Researcher: The target is a DUF3127 domain-containing protein from Bacteroidota, possibly just one domain of it. The site mixes exposed aromatic rings with acidic and basic side chains, so how does an antibody Fv cover the rings while accommodating the charges? Numbering runs sequentially along each chain.

Target: METTAKLKKIFPIVTGQGKNGTWKKQELLFEIGGQYPKSLFGAIWGDKVDTTLLKEGNTLRLFFDIESREFNGRWYTDVKIWKLEPETGSTSSPLQDSPPVSDVAPDDLGYDPMDPLPF

Starting Fv: VH: QVQLVQSGAEVKKPGASVKLSCKASGFISRYNLISWVRQAPGQGLEWMGEIDLNSGGTNYAQKFQGRVTITADTSTSTAYMELSSLRSEDTAVYYCARLQMYFYADSSHPDGVYFDSWGQGTLVTVSS VL: DIQMTQSPSSLSASVGDKVTITCHASQGISDLLAWYQQKPGKAPKPLIYAADILLSGVPSRFSGGGSGADYTLTISSLQPEDFATYYCQQLYNLPYTFGQGTKVEIK

Predicted structure:
Amino acid sequence: METTAKLKKIFPIVTGQGKNGTWKKQELLFEIGGQYPKSLFGAIWGDKVDTTLLKEGNTLRLFFDIESREFNGRWYTDVKIWKLEPETGSTSSPLQDSPPVSDVAPDDLGYDPMDPLPF
Amino acid sequence: QVQLVQSGAEVKKPGASVKLSCKASGFISRYNLISWVRQAPGQGLEWMGEIDLNSGGTNYAQKFQGRVTITADTSTSTAYMELSSLRSEDTAVYYCARLQMYFYADSSHPDGVYFDSWGQGTLVTVSS
Amino acid sequence: DIQMTQSPSSLSASVGDKVTITCHASQGISDLLAWYQQKPGKAPKPLIYAADILLSGVPSRFSGGGSGADYTLTISSLQPEDFATYYCQQLYNLPYTFGQGTKVEIK
Repeated sequence: METTAKLKKIFPIVTGQGKNGTWKKQELLFEIGGQYPKSLFGAIWGDKVDTTLLKEGNTLRLFFDIESREFNGRWYTDVKIWKLEPETGSTSSPLQDSPPVSDVAPDDLGYDPMDPLPF
Repeated sequence: QVQLVQSGAEVKKPGASVKLSCKASGFISRYNLISWVRQAPGQGLEWMGEIDLNSGGTNYAQKFQGRVTITADTSTSTAYMELSSLRSEDTAVYYCARLQMYFYADSSHPDGVYFDSWGQGTLVTVSS
Repeated sequence: DIQMTQSPSSLSASVGDKVTITCHASQGISDLLAWYQQKPGKAPKPLIYAADILLSGVPSRFSGGGSGADYTLTISSLQPEDFATYYCQQLYNLPYTFGQGTKVEIK
């Protein structure tokens, strides 16, 4: 999924230790829409997304997935950002837009890269 | 990081009601659940109920159902707890606490849940 | 409701001692268990979540363990600042119940 949004707030990077190893998340608040602006709260996970474009006030093209998960009768919807681009890159460099990491299959690093295997 | 600041101490008579406030400031994630937890003098911690600041949805412990009302003002990031029909055994320090949850990308359940931020506590004294 | 039972209710120990506190849930809670430290007149402070994940800034002498319904908090070498009351809490099902607490006192 993709949209154009104005970056309103950059939250601190949060790291932790999960059951499947170390995780890293950075939450971002965006504004979308024209006459009646709406908020979009999303996150980037790990190191797969180029963060050099993260400056409050920037308008960016967001590429994201949406996933909902249930816990104790409540549904929690995540906006998982997997790519950022400038608002209008009339010529975006393929080397900048398509690092080898962006082609890494979800089965490669969507999980726990530090998970010890049973032997 | 989130800071929770509570309203001041209260002295009430039996049969009265009390309404406490808990203002959140600082970093706020989209998983914004505020709980109220009380502690009677010399006693342990007792979970009373919670509110989702995003939806206004509430859950209450059965012990307090019908006496407790938890509300929120999302424009000020403030949760409120009202306890009615006060008795002397309601004398306690009342805390608000923010529930932190972590979901890893491939997990159908949270990887961790805990109260990461606590208010300073509000003493409510109920005396005849 | 899931009942949480801590043991012991209190203990006396010397600086440098190893201290172990247990927490028993009335059913399995899938490691959704947190530990808190509380000093007199203060709000509880989180130490551990997910049974064994140490929070940032908590000294490494603290560790958690267990699974299913039985969990432990261990302080490997007790320090003067560790004299407090410790609580476990399950966060598996509503209501999110606490253990009754364990008071750790200096001998």

Modeller: All the structures and outcomes here are computed, and none has been checked by experiment. The starting Fv is our first baseline, and each candidate is compared with the best design so far.

Researcher: What happens with heavy-chain F27I, Y31W and P110M plus light-chain I53S?

Modeller: That is a poorer predicted binder. In the baseline, these positions rest against target Phe11 and Pro12, Tyr76, Phe71 and Gln17, respectively, and heavy-chain Tyr31 hydrogen-bonds to target Asp78. The candidate has no reliable pose, so the cause is unclear.

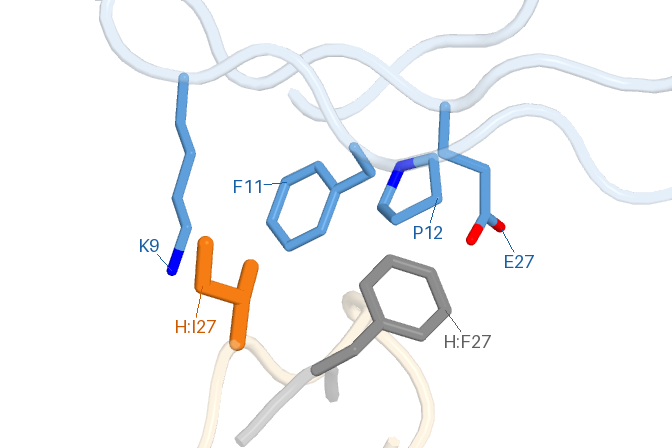
Heavy-chain F27I overlaid on the baseline pose near target Phe11 and Pro12, with the old side chain gray, the new one orange and target residues blue. The close-ups each come from a single predicted structure, whose polar contacts are dashed; a bond that most other predictions lack is treated as absent in the text.

Researcher: And heavy-chain R30F and E50K with light-chain N93G and Y96S?

Modeller: They are predicted to be severely damaging. Heavy-chain Arg30 normally pairs with target Glu27 and Asp78, heavy-chain Glu50 with target Arg74, and light-chain Tyr96 hydrogen-bonds to target Asn72. Lysine facing arginine could be repulsive, but the new pose is too uncertain to tell.

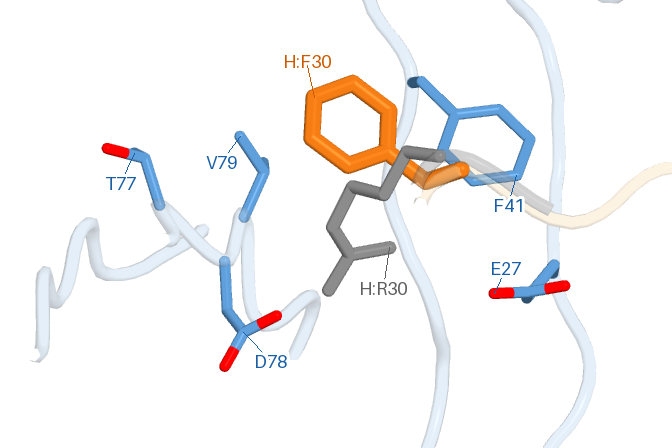
Heavy-chain R30F near target Glu27, Phe41 and Asp78.

Researcher: How about heavy-chain L33F with light-chain L94P?

Modeller: The pair is predicted to bind worse. The leucines lie against target Arg74 and Asn72, respectively. A bulkier ring or a constrained backbone may fit badly there, though no dependable pose emerges.

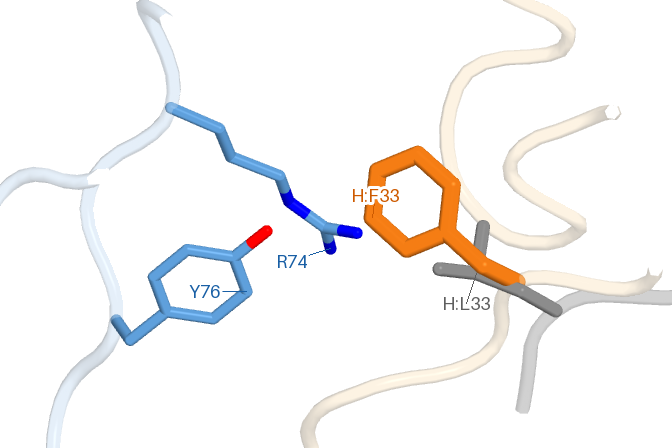
Heavy-chain L33F beside target Arg74 and Tyr76.

Researcher: Take heavy-chain I28V, S29L and Y102L with light-chain D31N.

Modeller: These are predicted to be tolerated, with little net change, so the baseline stays. Heavy-chain Leu29 gains packing on target Phe41, and heavy-chain Leu102 covers target Trp23 as tyrosine does. Light-chain Asn31 gives up the salt bridge to target Lys19. Gain and loss may cancel.

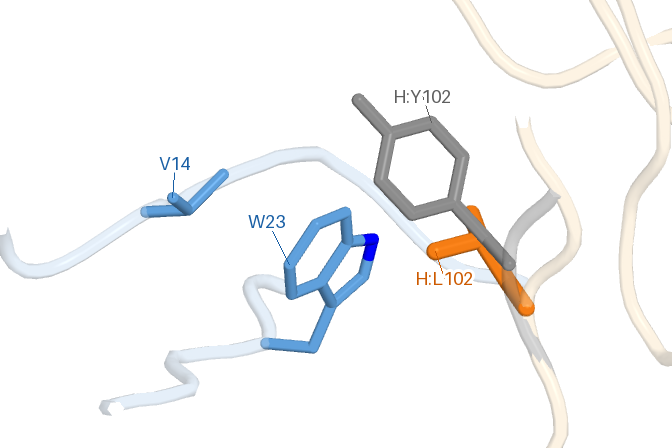
Heavy-chain Y102L near target Val14 and Trp23.

Researcher: What of heavy-chain D52Y, Y102F, F103N and D106L?

Modeller: This candidate is predicted to bind worse, and its placement is uncertain. Heavy-chain Phe103, in CDR-H3, sits against target Arg69 and Tyr76 in the baseline. Small, polar asparagine would probably cover them less well, although the other mutations may contribute.

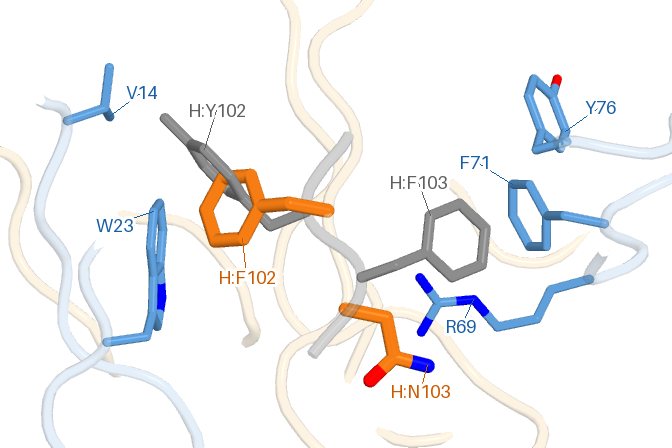
Heavy-chain F103N and Y102F overlaid on the baseline pose near target Trp23, Arg69 and Tyr76.

Researcher: Suppose we combine heavy-chain R30E and A105Y.

Modeller: Predicted binding is about the same, and neither is kept. Heavy-chain Glu30 trades salt bridges for like-charge proximity to target Glu27 and Asp78. In a shifted pose, heavy-chain Tyr105 adds packing on target Trp45, Lys80 and Ala105. That may compensate, or the bridges may be worth little.

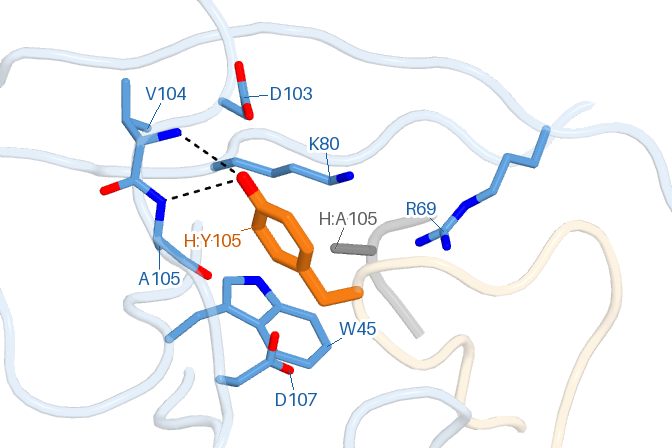
Heavy-chain A105Y near target Trp45, Lys80 and Ala105.

Researcher: And heavy-chain F27V, R30Y and F103Y?

Modeller: The result is a poorer predicted binder with no trustworthy pose. The mutations shrink the side chain at target Phe11, remove the charge facing target Glu27 and Asp78, and add a hydroxyl near target Arg69 and Tyr76. Their effects cannot be separated.

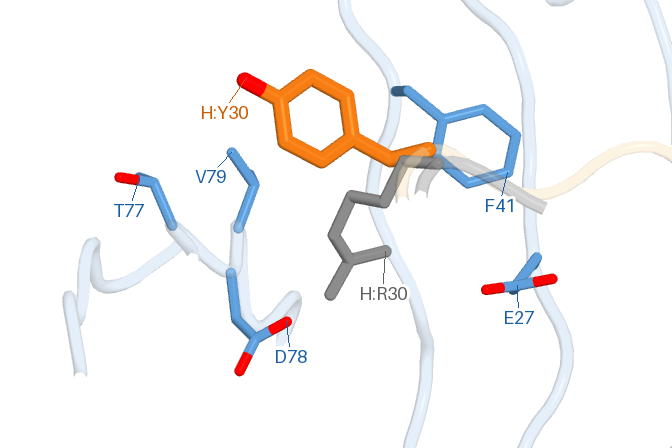
Heavy-chain R30Y near target Glu27, Phe41 and Asp78.

Researcher: How do heavy-chain D52E, Y104F and A105P fare?

Modeller: They are predicted to be advantageous, and all enter the baseline. The pose shifts, and heavy-chain Phe104 and Pro105 both gain contact with target Trp45. Packing on target Trp23 and backbone hydrogen bonds to target Arg69 and Lys80 persist. Heavy-chain Glu52 only grazes target Arg74, as aspartate does, so added nonpolar coverage is the likelier explanation.

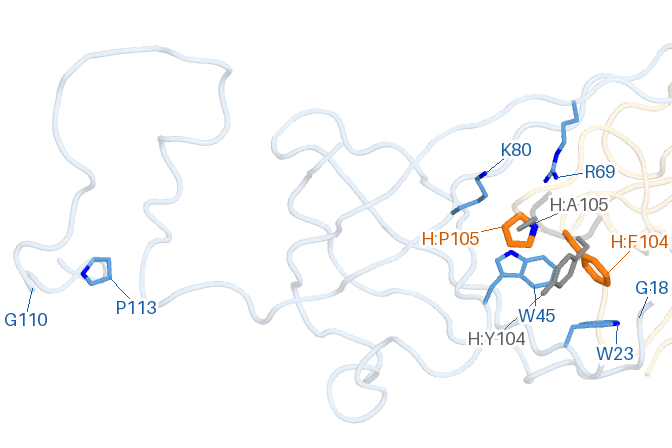
Heavy-chain Y104F and A105P near target Trp23, Trp45, Arg69 and Lys80.

Researcher: What about heavy-chain S55Y, T58Q and S108D?

Modeller: The trio is predicted to be tolerated without real gain, and is not carried forward. These positions only brush target Arg74 or Arg69, and heavy-chain Tyr55 makes no lasting contact. Despite a shifted pose, they seem peripheral.

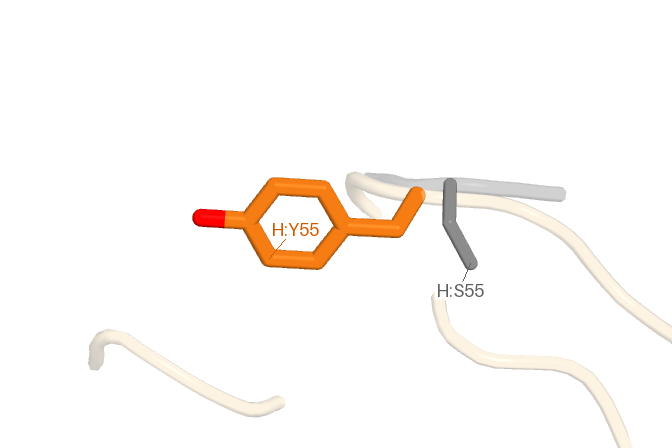
Heavy-chain S55Y, with the old binder overlaid on the new pose and no target residue close enough to draw.

Researcher: Consider heavy-chain Y102F with light-chain D31Q.

Modeller: This is a better predicted binder and becomes the baseline. As the pose shifts, heavy-chain Phe102 moves from target Trp23 to target Gly110 and Tyr111. Light-chain Gln31 merely skims target Lys19, so that salt bridge again looks dispensable. The contacts don't establish which mutation helps.

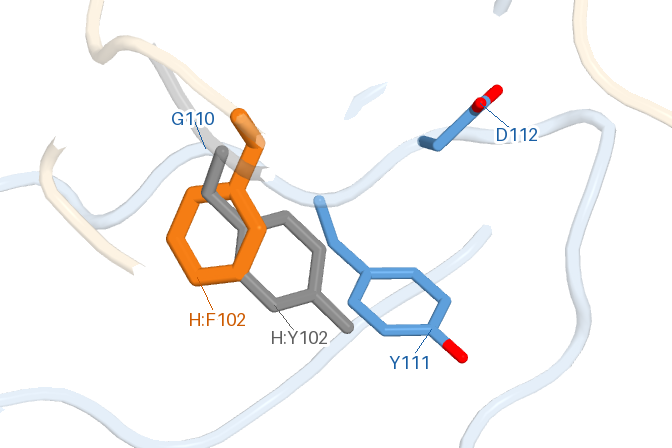
Heavy-chain Y102F near target Gly110 and Tyr111, with the old binder overlaid on the new pose.

Researcher: And heavy-chain R30A, Y31H, E52D and M101I?

Modeller: The set is predicted to bind better, making it the new baseline. Heavy-chain Ala30 loses arginine's salt bridges but still touches target Phe41. Heavy-chain His31 keeps the packing on target Tyr76 and switches its hydrogen bond from the target's Thr77 backbone to Asp78. In the shifted pose, the restored heavy-chain Asp52 forms a salt bridge with target Arg74, while heavy-chain Ile101 retains methionine's contacts with target Phe71 and Tyr76. The polar groups may now fit better, but no mutation is isolated.

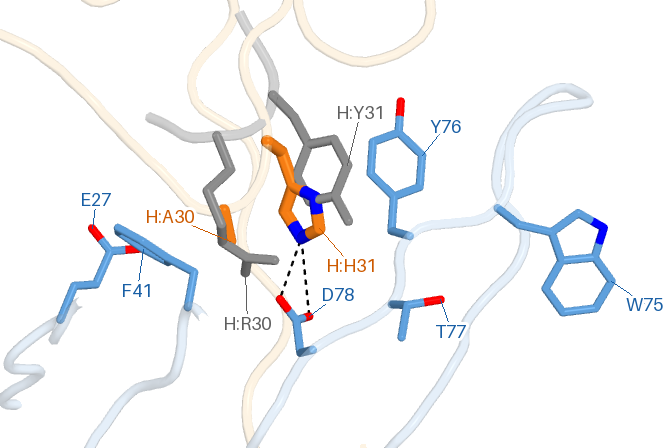
Heavy-chain R30A and Y31H near target Phe41, Tyr76 and Asp78.

Researcher: What comes of heavy-chain S29T and F103I with light-chain L54G?

Modeller: It is a much poorer predicted binder. Heavy-chain Ile103 still meets target Arg69 but loses target Tyr76, and heavy-chain Ile28 leaves target Phe41. The other mutated positions make little or no contact before or after, which suggests the missing ring matters.

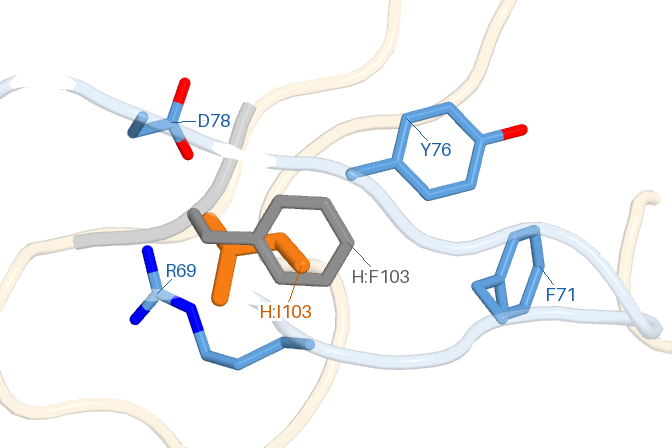
Heavy-chain F103I near target Arg69 and Tyr76.

Researcher: How about heavy-chain F104L and D106N?

Modeller: Predicted binding is essentially unchanged, so the baseline stands. Heavy-chain Leu104 covers target Trp23 and Trp45 like phenylalanine, suggesting a ring is optional there. Heavy-chain Asn106 loses a salt bridge to target Lys80 and a backbone hydrogen bond to target Glu67, but also escapes that glutamate's like charge, perhaps an even trade.

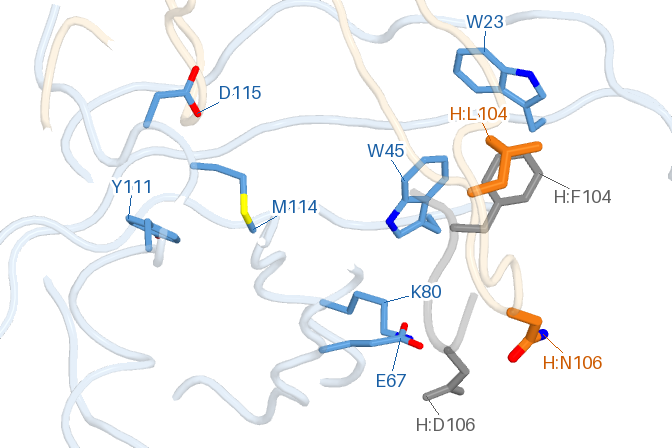
Heavy-chain F104L and D106N near target Trp23, Trp45, Glu67 and Lys80.

Researcher: Take heavy-chain A30T, F103Y, F104E and P105A.

Modeller: That combination is predicted to bind far worse. Heavy-chain Glu104 keeps its backbone hydrogen bond but stops packing on the target tryptophans, plausibly because a carboxylate prefers water. Heavy-chain Tyr103 loses target Tyr76, and heavy-chain Thr30 loses target Phe41. Heavy-chain Ala105 still reaches target Trp45, but much aromatic coverage is gone.

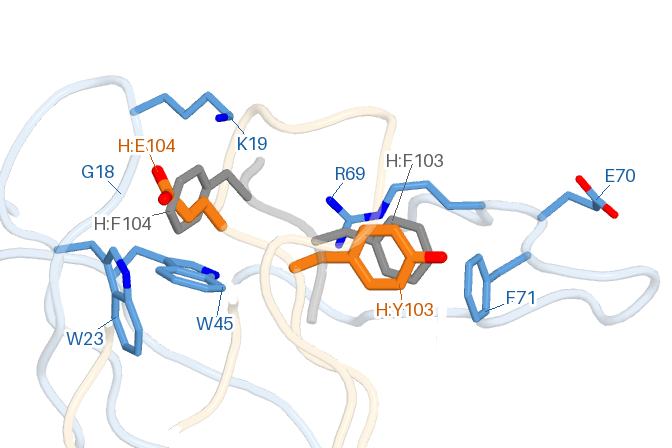
Heavy-chain F104E and F103Y near target Trp23, Trp45 and Arg69.

Researcher: And heavy-chain D52N, F103Y and D111H?

Modeller: These are predicted to be highly damaging, and the pose is unresolved. Heavy-chain Asn52 lacks the charge to pair with target Arg74, while heavy-chain Asp111 has no stable target contact to lose. Tyrosine at heavy-chain 103 again accompanies a decline, though never on its own.

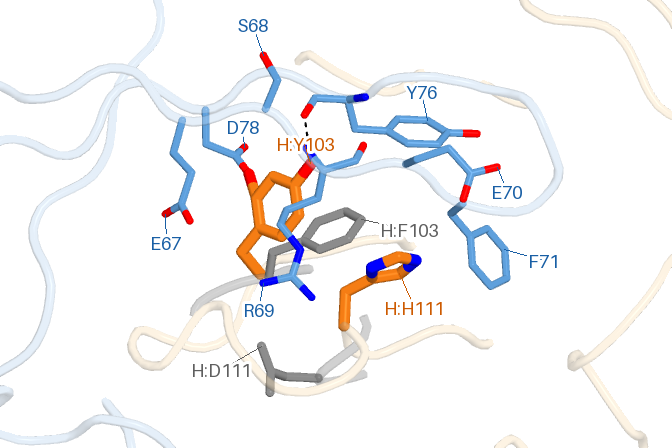
Heavy-chain F103Y and D111H near target Glu67, Arg69 and Tyr76.

Researcher: What about heavy-chain F104R with light-chain Y92H?

Modeller: The candidate is predicted to bind much worse. The pose shifts, yet heavy-chain Arg104 still lies on target Trp23 and Trp45, and light-chain His92 keeps the backbone hydrogen bond to target Asn72. These contacts don't explain the drop, although burying a charge could be costly.

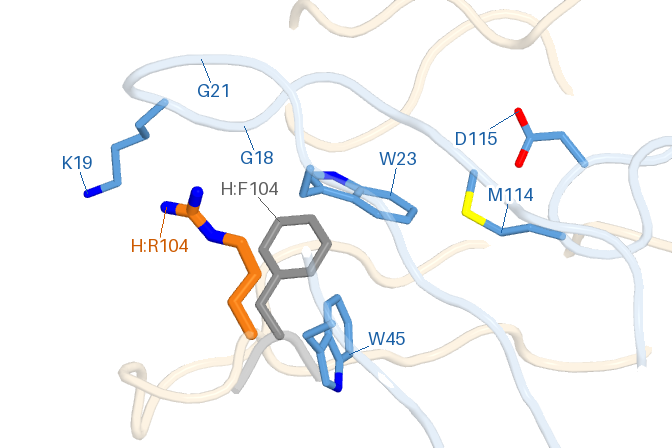
Heavy-chain F104R near target Lys19, Trp23 and Trp45.

Researcher: Which design is best overall?

Modeller: The one carrying heavy-chain R30A, Y31H, M101I, Y102F, Y104F and A105P with light-chain D31Q. It is a far better predicted binder than the start, with moderate confidence in its interface.

Its sequence: VH: QVQLVQSGAEVKKPGASVKLSCKASGFISAHNLISWVRQAPGQGLEWMGEIDLNSGGTNYAQKFQGRVTITADTSTSTAYMELSSLRSEDTAVYYCARLQIFFFPDSSHPDGVYFDSWGQGTLVTVSS VL: DIQMTQSPSSLSASVGDKVTITCHASQGISQLLAWYQQKPGKAPKPLIYAADILLSGVPSRFSGGGSGADYTLTISSLQPEDFATYYCQQLYNLPYTFGQGTKVEIK

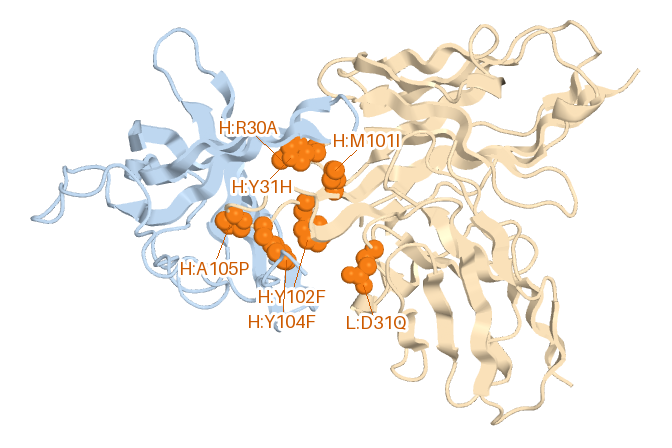
The whole final complex, with the target pale blue, the binder pale orange and side chains that differ from the start as orange spheres.

Researcher: So what does this target want from a binder?

Modeller: The predictions favor nonpolar CDR-H3 side chains over the target's rings. On the heavy chain, that means Ile101 and Pro110 at target Phe71, Phe102 back at target Trp23, Phe103 at target Arg69 and Tyr76, phenylalanine or leucine at 104 against both tryptophans, and Pro105 at target Trp45.

Around that core, they favor heavy-chain Ala30 at target Phe41, heavy-chain His31 bonding to target Asp78, and acidic heavy-chain 50 and 52 facing target Arg74. Light-chain Tyr92, Leu94 and Tyr96 hold target Asn72. The salt bridges from heavy-chain 30 and light-chain 31 appear expendable.

They disfavor replacing heavy-chain Phe103, putting a charge at heavy-chain 104, or removing the acids beside target Arg74, though each of these lessons is inferred from combined mutations.